# Substitutions in a minibinder against a Streptomyces colicin D immunity domain

The surface covered by this binder was a helical face of a colicin D immunity protein domain-containing protein from Streptomyces. It offered a strip of aliphatic side chains and a tyrosine, bordered by charged residues. The binder was a helical miniprotein of 72 residues. Nothing was measured: all structures and effects on binding were computed.

Target sequence: MAAYDNGRINLEDLAARILVYVEEATSGRGELYETVRDLTDELERHHDLRTSPWNSPEDVGPEDERELREVLDHVRALIEDRSTG

Starting binder: MNEKKVKTILKMLAVLLRAYLVDPDTYDEAVDLFDDAIAEVEASDDEELLARYEDKYSSFAERIAERRRRRQ

The predicted pose of the binder on its target:
Amino acid sequence: MAAYDNGRINLEDLAARILVYVEEATSGRGELYETVRDLTDELERHHDLRTSPWNSPEDVGPEDERELREVLDHVRALIEDRSTG
Amino acid sequence: MNEKKVKTILKMLAVLLRAYLVDPDTYDEAVDLFDDAIAEVEASDDEELLARYEDKYSSFAERIAERRRRRQ
Repeated sequence: MAAYDNGRINLEDLAARILVYVEEATSGRGELYETVRDLTDELERHHDLRTSPWNSPEDVGPEDERELREVLDHVRALIEDRSTG
Repeated sequence: MNEKKVKTILKMLAVLLRAYLVDPDTYDEAVDLFDDAIAEVEASDDEELLARYEDKYSSFAERIAERRRRRQ
């Protein structure tokens, strides 16, 4: 539990909230839903890499951050397109 | 949940994503502005409330865009 955030939404919490509302809006189907679901899986995998006894914290590299940022921007664009009609 | 509430909440969440992509301080500001707002919209059927928050996130999104231009 990330107590150091003290009531702030971290990225994992943000993605989970987005998934809830996206699932409602899409009935659990489609590109937006699948992209957001993939995002939550990716964030969970990043967490596992950092906390697993088999992995070093240094295993998370710049390519992983760039990929994450690209997915986040893709989700943002899909949400905005669907929300405006 | 009605479709209009879901769209309003998703628009606010998209603003949080935009803020996250700028920098951590911008994201913290967005969270401070909208975390309670999202919960309030979810709990309410008040259309005036939805319109007020729609206005608020549009204003913040414009400030985010200006902030991004300044940081380039």

In the starting model, the binder's first helix lay across target Leu14, Ile18, Tyr21, Leu72, Val75 and Ile79, while its second reached target Ile9, Arg17 and Tyr21. Each step modified the best design so far, called the parent.

## 1. Leu10Phe/Arg18Asn/Tyr20Gln

On the binder's first helix, Leu10 lay against target Tyr21 and Ile79, Arg18 formed a salt bridge with target Glu80, and Tyr20 covered target Leu11 and Leu72. Relative to the parent, these substitutions made a far poorer predicted binder, with no reliable bound structure. Lost charge pairing, lost aromatic packing or crowding could each have contributed.

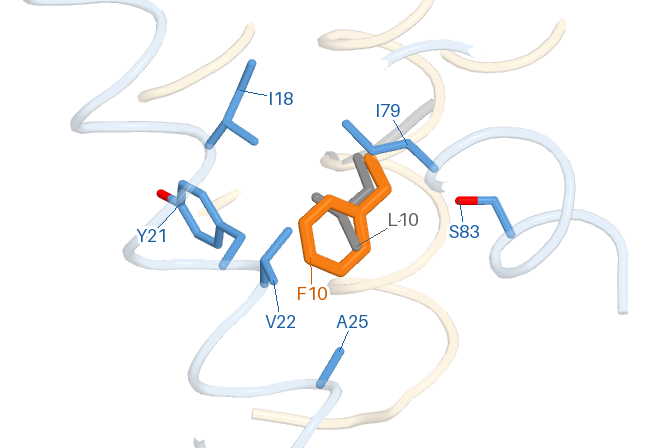
Leu10Phe, with the old side chain gray, the new one orange, and target residues including Tyr21 and Ile79 blue. Dashes in these pictures mark polar contacts in a single prediction; the text follows the consensus of the predictions, so the two can differ.

## 2. Leu10Met/Ala14Trp/Asp35Ile

Binder Leu10 and Ala14 shared target Ile79, with Ala14 also touching target Glu80, while second-helix Asp35 paired with target Arg17. With all three replaced, affinity was expected to fall sharply. The binder could not be placed with confidence. Tryptophan may have been too bulky, and isoleucine could not preserve the salt bridge.

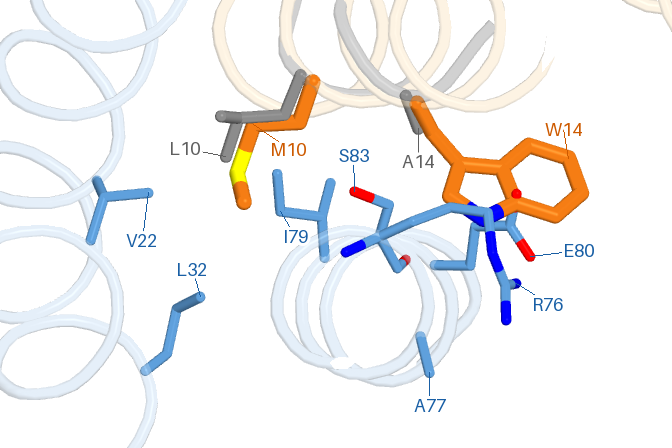
Leu10Met and Ala14Trp near target Val22, Ile79 and Glu80.

## 3. Met12Asn

Met12, on the binder's first helix, had no persistent contact with the target. The predicted outcome for engagement was a large loss, leaving no dependable pose. The contacts did not explain this, although asparagine is a poor helix former and may have unsettled the binder itself.

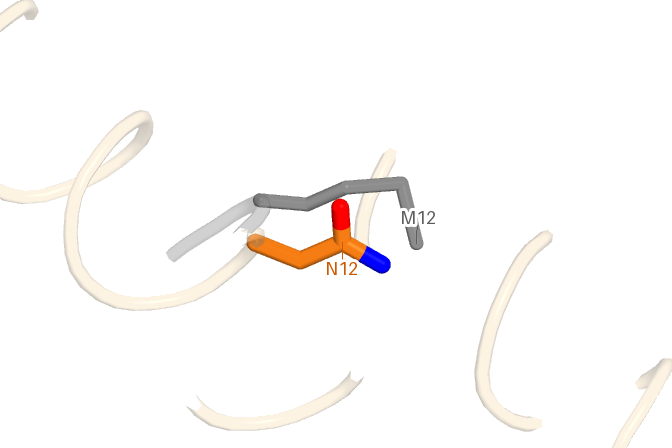
Met12Asn, with no target residue near enough to be drawn.

## 4. Lys11Met/Arg18Met/Asp32Asn

Binder Lys11 touched target Ser83, Arg18 sat beside target Arg76 and paired with its neighbor Glu80, and Asp32 grazed target Arg8. Neutralizing all three yielded a much looser binder in the calculation, and its position was uncertain. Losing the salt bridge was a plausible cause, though it was not isolated.

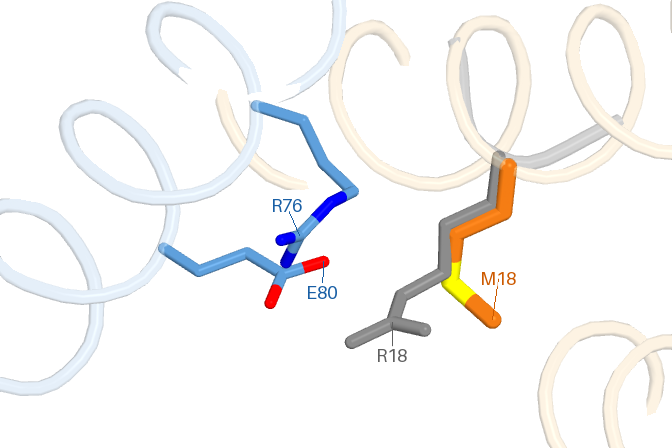
Arg18Met beside target Arg76 and Glu80.

## 5. Met1Pro

The binder's Met1, in the loop before the first helix, rested on target Tyr21. Set against the parent, the predicted affinity of Met1Pro came out far behind. No convincing complex emerged. In this background, the short proline ring perhaps could not replace methionine's reach to the tyrosine.

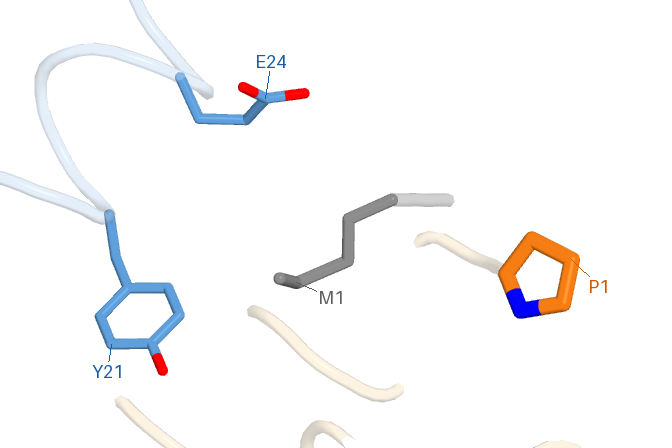
Met1Pro near target Tyr21 and Glu24.

## 6. Leu21Glu

Binder Leu21, late in the first helix, contacted target Arg69, Leu72 and Asp73, and its backbone hydrogen-bonded to that arginine. For Leu21Glu, computed affinity was much lower than the parent's, and the binding mode was unresolved. A carboxylate may have been ill suited to sitting beside a leucine and an aspartate.

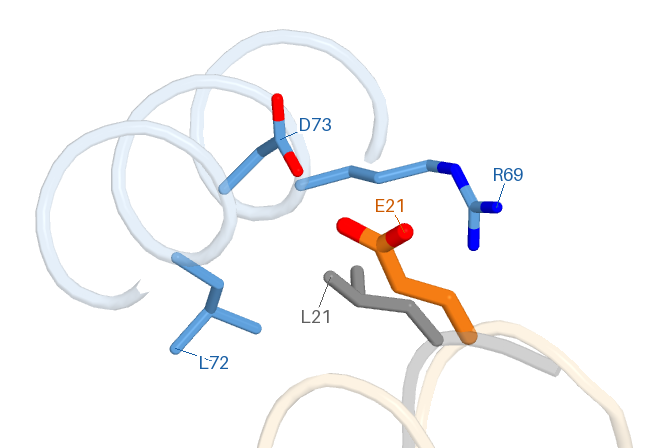
Leu21Glu with target Arg69, Leu72 and Asp73.

## 7. Ile9Leu/Leu10Gly/Tyr20Lys

Binder Ile9 and Leu10 both met target Tyr21, and binder Tyr20 lay over target Leu11 and Leu72. Together the substitutions made a much poorer modelled binder than the parent, without a trustworthy pose. Glycine probably cost packing and helix stability, while lysine brought charge to a nonpolar patch.

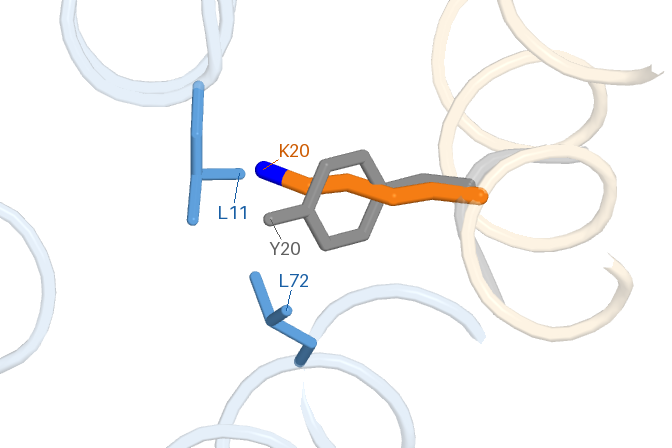
Tyr20Lys beside target Leu11 and Leu72.

## 8. Lys7Leu

Lys7, early in the binder's first helix, leaned on target Ser83. With leucine there, affinity was predicted to decrease greatly. The binder shifted, setting Leu7 against target Ile79 and Arg82 and pairing its Glu3 with that arginine. However, binder Leu10 left target Tyr21 and binder Ala14 left target Ile79, so the new packing apparently displaced more useful contacts.

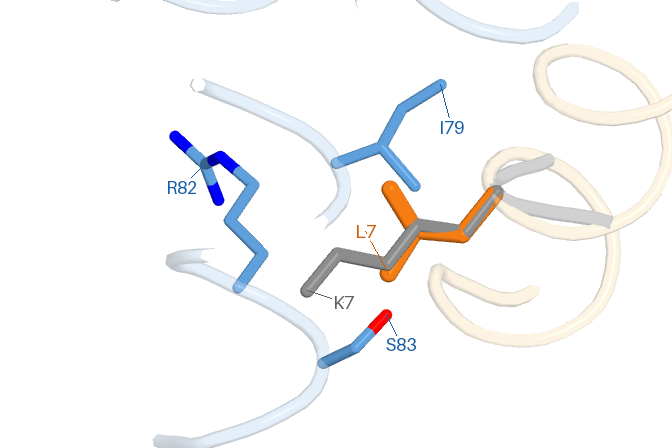
Lys7Leu with target Ile79, Arg82 and Ser83.

## 9. Met1Pro/Phe34Gly/Glu42Val

Binder Met1 and second-helix Glu42 both touched target Tyr21, the glutamate also hydrogen-bonding to it; binder Phe34 made no lasting target contact. The predicted outcome for engagement was a large improvement, and this variant became the parent.

The pose moved, bringing binder Pro1 onto target Ala25 and Val42 onto target Glu24, while Gly34 just brushed target Tyr21. Binder Ile9 and Leu10 also gained target Ala25, though Leu10 lost target Tyr21. Smaller side chains may have let both helices settle around the tyrosine. Met1Pro alone had fared badly, so the gain needed at least one of its companions.

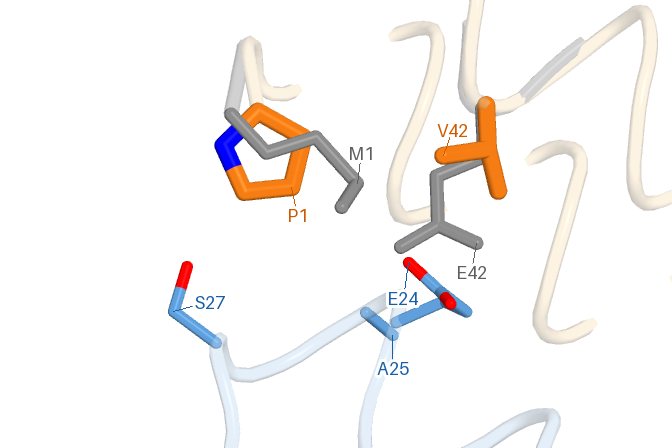
Met1Pro and Glu42Val near target Glu24, Ala25 and Ser27.

## 10. Leu10Tyr/Leu17Ile/Tyr27Asn

Binder Leu10 now sat among target Ala25, Ile79, Arg82 and Ser83, and Leu17 against target Leu14, Ile18 and Arg76. Second-helix Tyr27 covered target Asn10 and Leu14 and hydrogen-bonded to target Asp13. Replacing the three yielded a far looser predicted binder.

In a shifted pose, Tyr10 reached target Leu32, Ile17 moved toward target Leu72, and Asn27 only grazed target Gly7. Binder Pro1 lost target Ala25, suggesting that the parent's fit had been partly undone.

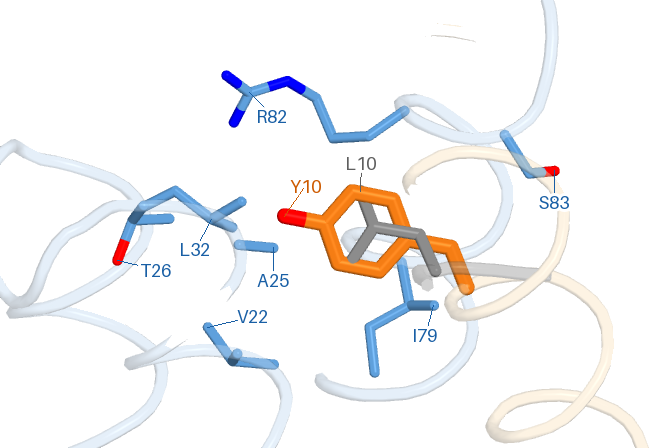
Leu10Tyr among target Ala25, Leu32, Ile79 and Arg82.

## 11. Lys11Gln/Tyr27Asp/Asp35Tyr

Binder Lys11 scarcely reached target Ser83, whereas Tyr27 lay on target Leu14 and Asp35 paired with target Arg17. The variant's computed affinity came out far behind the parent's, with no well-defined complex. Removing both an aromatic contact and a salt bridge probably loosened the second helix's hold.

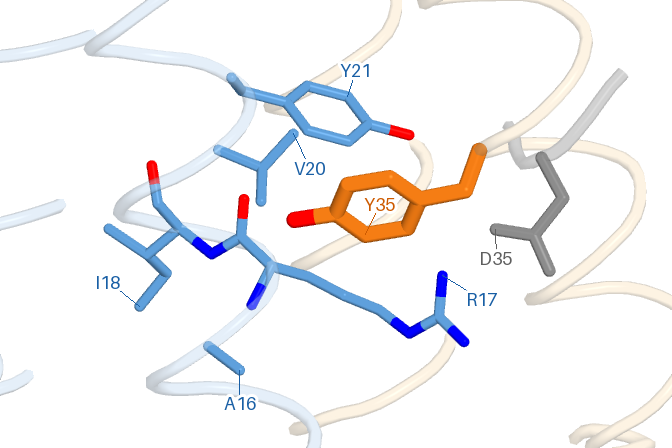
Asp35Tyr near target Arg17, Val20 and Tyr21.

## 12. Val31Ala

Val31, on the binder's second helix, rested against target Arg17. For Val31Ala, predicted affinity was higher, and the substitution was carried forward. Alanine kept the arginine contact. Binder Leu16 and Leu17 left target Leu14 and gained target Tyr21 and Ile79, respectively, while binder Leu21 gained target Leu72. Trimming the second helix seemingly let the first seat better.

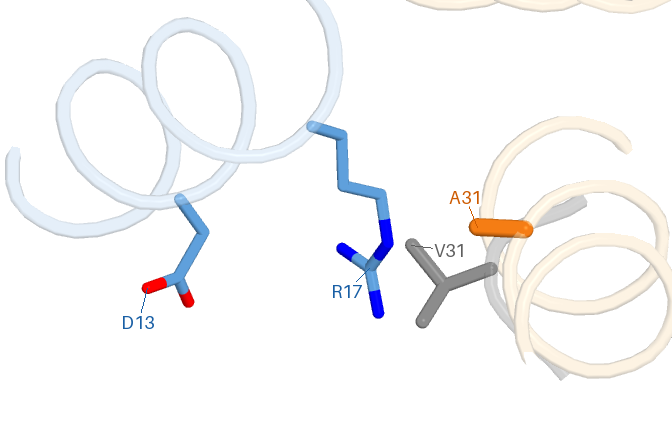
Val31Ala beside target Asp13 and Arg17.

## 13. Ala14Leu

Binder Ala14 made only glancing contact with target Ile79 and Glu80. Relative to the parent, Ala14Leu made an equivalent predicted binder and was not retained. Leucine packed against both residues, but binder Leu10 lost target Ser83 and Leu21 lost target Leu72. The gains and losses may have cancelled.

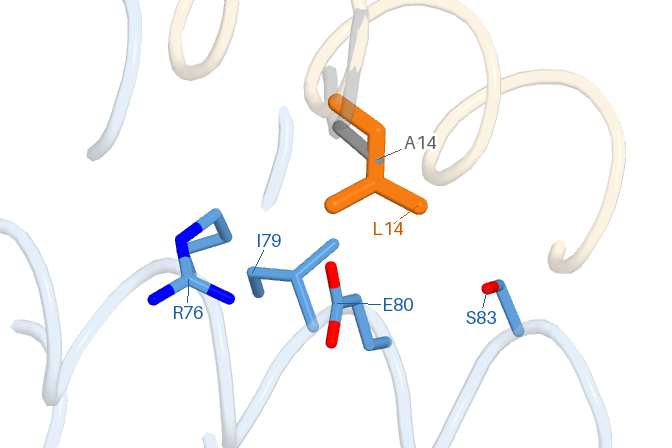
Ala14Leu with target Arg76, Ile79 and Glu80.

## 14. Met12Asn

In this parent, binder Met12 lay against target Tyr21. With asparagine in its place, affinity was expected to drop steeply. Asn12 held no steady target contact, and the binder slid, taking its Leu16 off the tyrosine too. Lost packing probably mattered, although helix destabilization would also account for step 3.

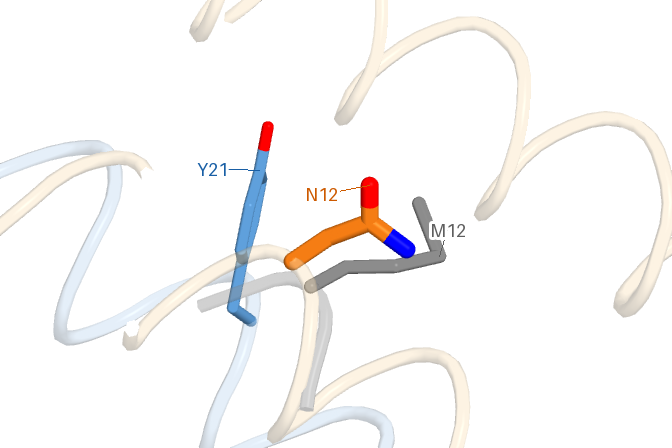
Met12Asn beside target Tyr21.

## 15. Met12Asn/Leu21Glu/Phe60Leu

Binder Met12 touched target Tyr21, and Leu21 touched target Met1, Arg69 and Leu72; third-helix Phe60 had no stable target contact. The modelled outcome for engagement was a loss. Asn12 again missed the tyrosine, while Glu21 formed salt bridges with target Arg69 and Arg76 but sat near the like-charged Asp73. Those bridges might explain why the loss was milder than for Met12Asn alone, but Phe60Leu was also present, and Leu21Glu had been damaging in the starting design.

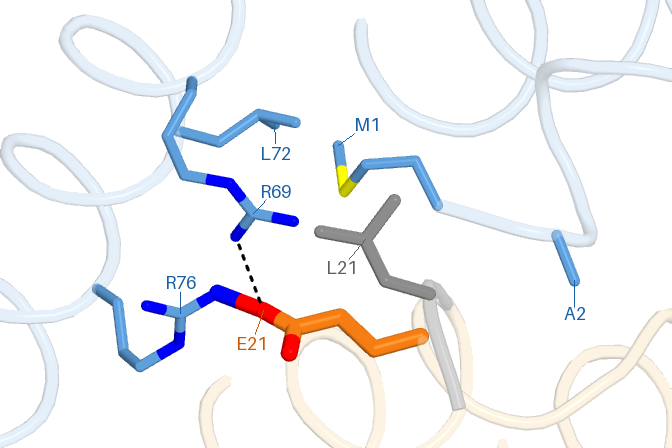
Leu21Glu among target Arg69, Leu72 and Arg76.

## 16. Lys7Ala/Tyr27Glu/Ala31Tyr

Binder Lys7, Tyr27 and Ala31 contacted target Ser83, Leu14 and Arg17, respectively. These substitutions yielded a much looser computed binder that could not be reliably positioned. Tyrosine may have crowded a site where alanine had been favored, and glutamate was an unlikely partner for leucine.

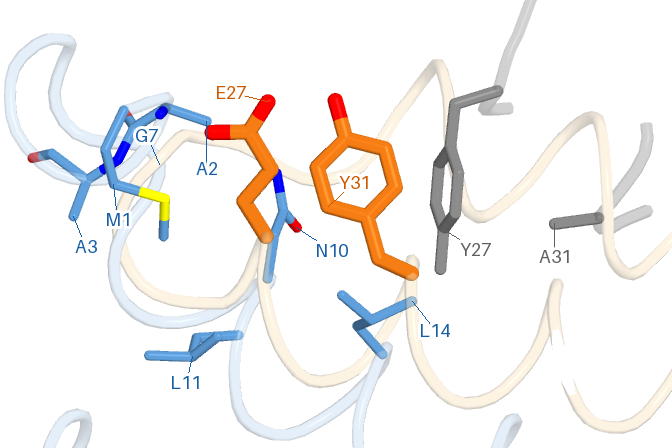
Ala31Tyr and Tyr27Glu with target Asn10, Leu11 and Leu14.

## 17. Ile38Gly

Ile38, on the binder's second helix, nestled against target Tyr21 and Glu24. The predicted affinity of Ile38Gly came out far behind the parent's, and no credible pose remained. Glycine presumably left a gap at the interface and made the helix more flexible.

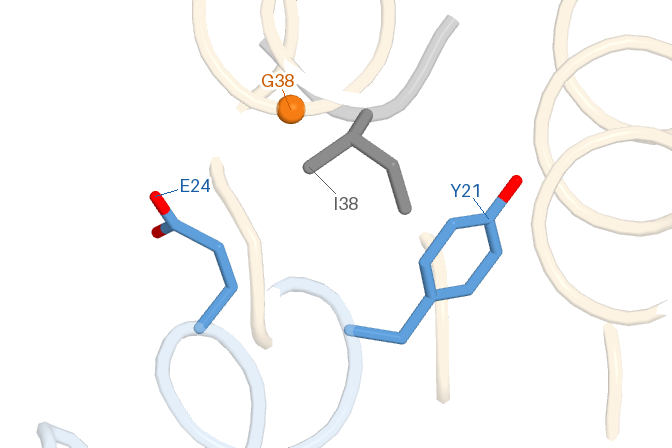
Ile38Gly near target Tyr21 and Glu24.

## 18. Ile38Val

This substitution shortened binder Ile38, the neighbor of target Tyr21 and Glu24, by one carbon. Computed affinity was similar, and the parent was kept. Valine preserved both contacts, although binder Leu21 lost target Leu72. A smaller branched side chain appeared sufficient here.

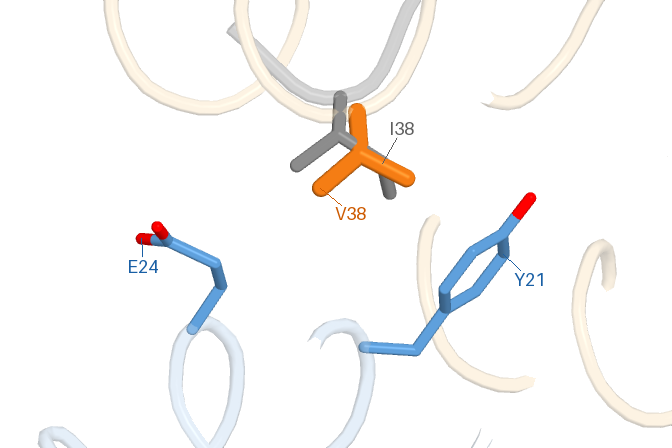
Ile38Val near target Tyr21 and Glu24.

## 19. Tyr20Asp

Binder Tyr20 lay across target Asn10, Leu11 and Leu14 and hydrogen-bonded to the backbone of target Leu11. Relative to the parent, Tyr20Asp made a far poorer predicted binder. Asp20 instead formed a salt bridge with target Arg76, which apparently could not repay the lost ring packing and hydrogen bond.

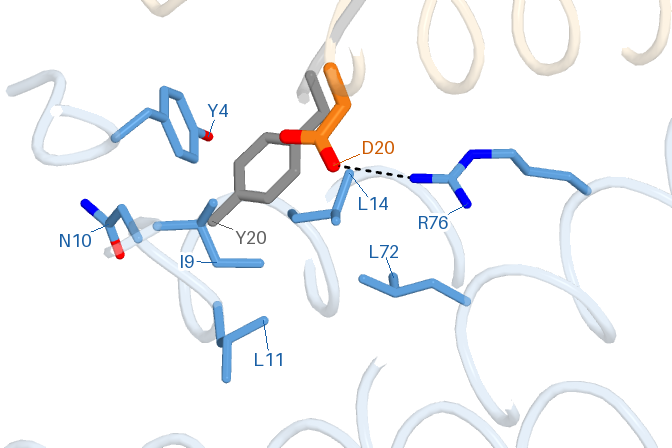
Tyr20Asp with target Asn10, Leu11, Leu14 and Arg76.

## The final design and the target's preferences

The best design came from step 12. It carried Met1Pro/Val31Ala/Phe34Gly/Glu42Val and was predicted to bind far better than the start, with a confidently modelled interface.

Final binder: PNEKKVKTILKMLAVLLRAYLVDPDTYDEAADLGDDAIAEVVASDDEELLARYEDKYSSFAERIAERRRRRQ

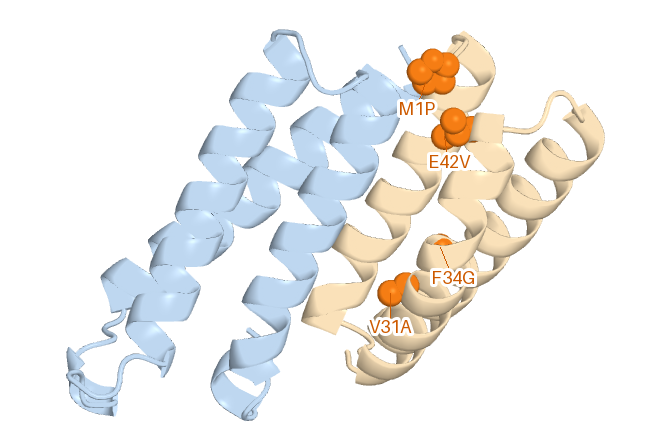
The final complex, with the target pale blue, the binder pale orange, and side chains that differ from the start as orange spheres.

The predictions favored an aliphatic first helix, with binder Leu10, Leu13, Leu17 and Leu21 along the strip containing target Ile18, Leu72, Val75 and Ile79. They also favored surrounding target Tyr21 with nonpolar side chains at binder positions 9, 12, 16 and 38, where the last could be isoleucine or valine. Alanine was preferred to valine at binder position 31, position 14 accepted alanine or leucine, and Pro1, Gly34 and Val42 were favored as a set.

At the rim, the models favored binder Tyr20 and Tyr27 over target Leu14, with salt bridges from binder Arg18 to target Glu80 and from binder Asp35 to target Arg17; of these, only Tyr20 was changed in isolation. They argued against asparagine at binder position 12, aspartate at 20, glycine at 38 and, in the starting background, leucine at 7 or glutamate at 21. No variant that traded nonpolar packing for a new salt bridge was predicted to bind better.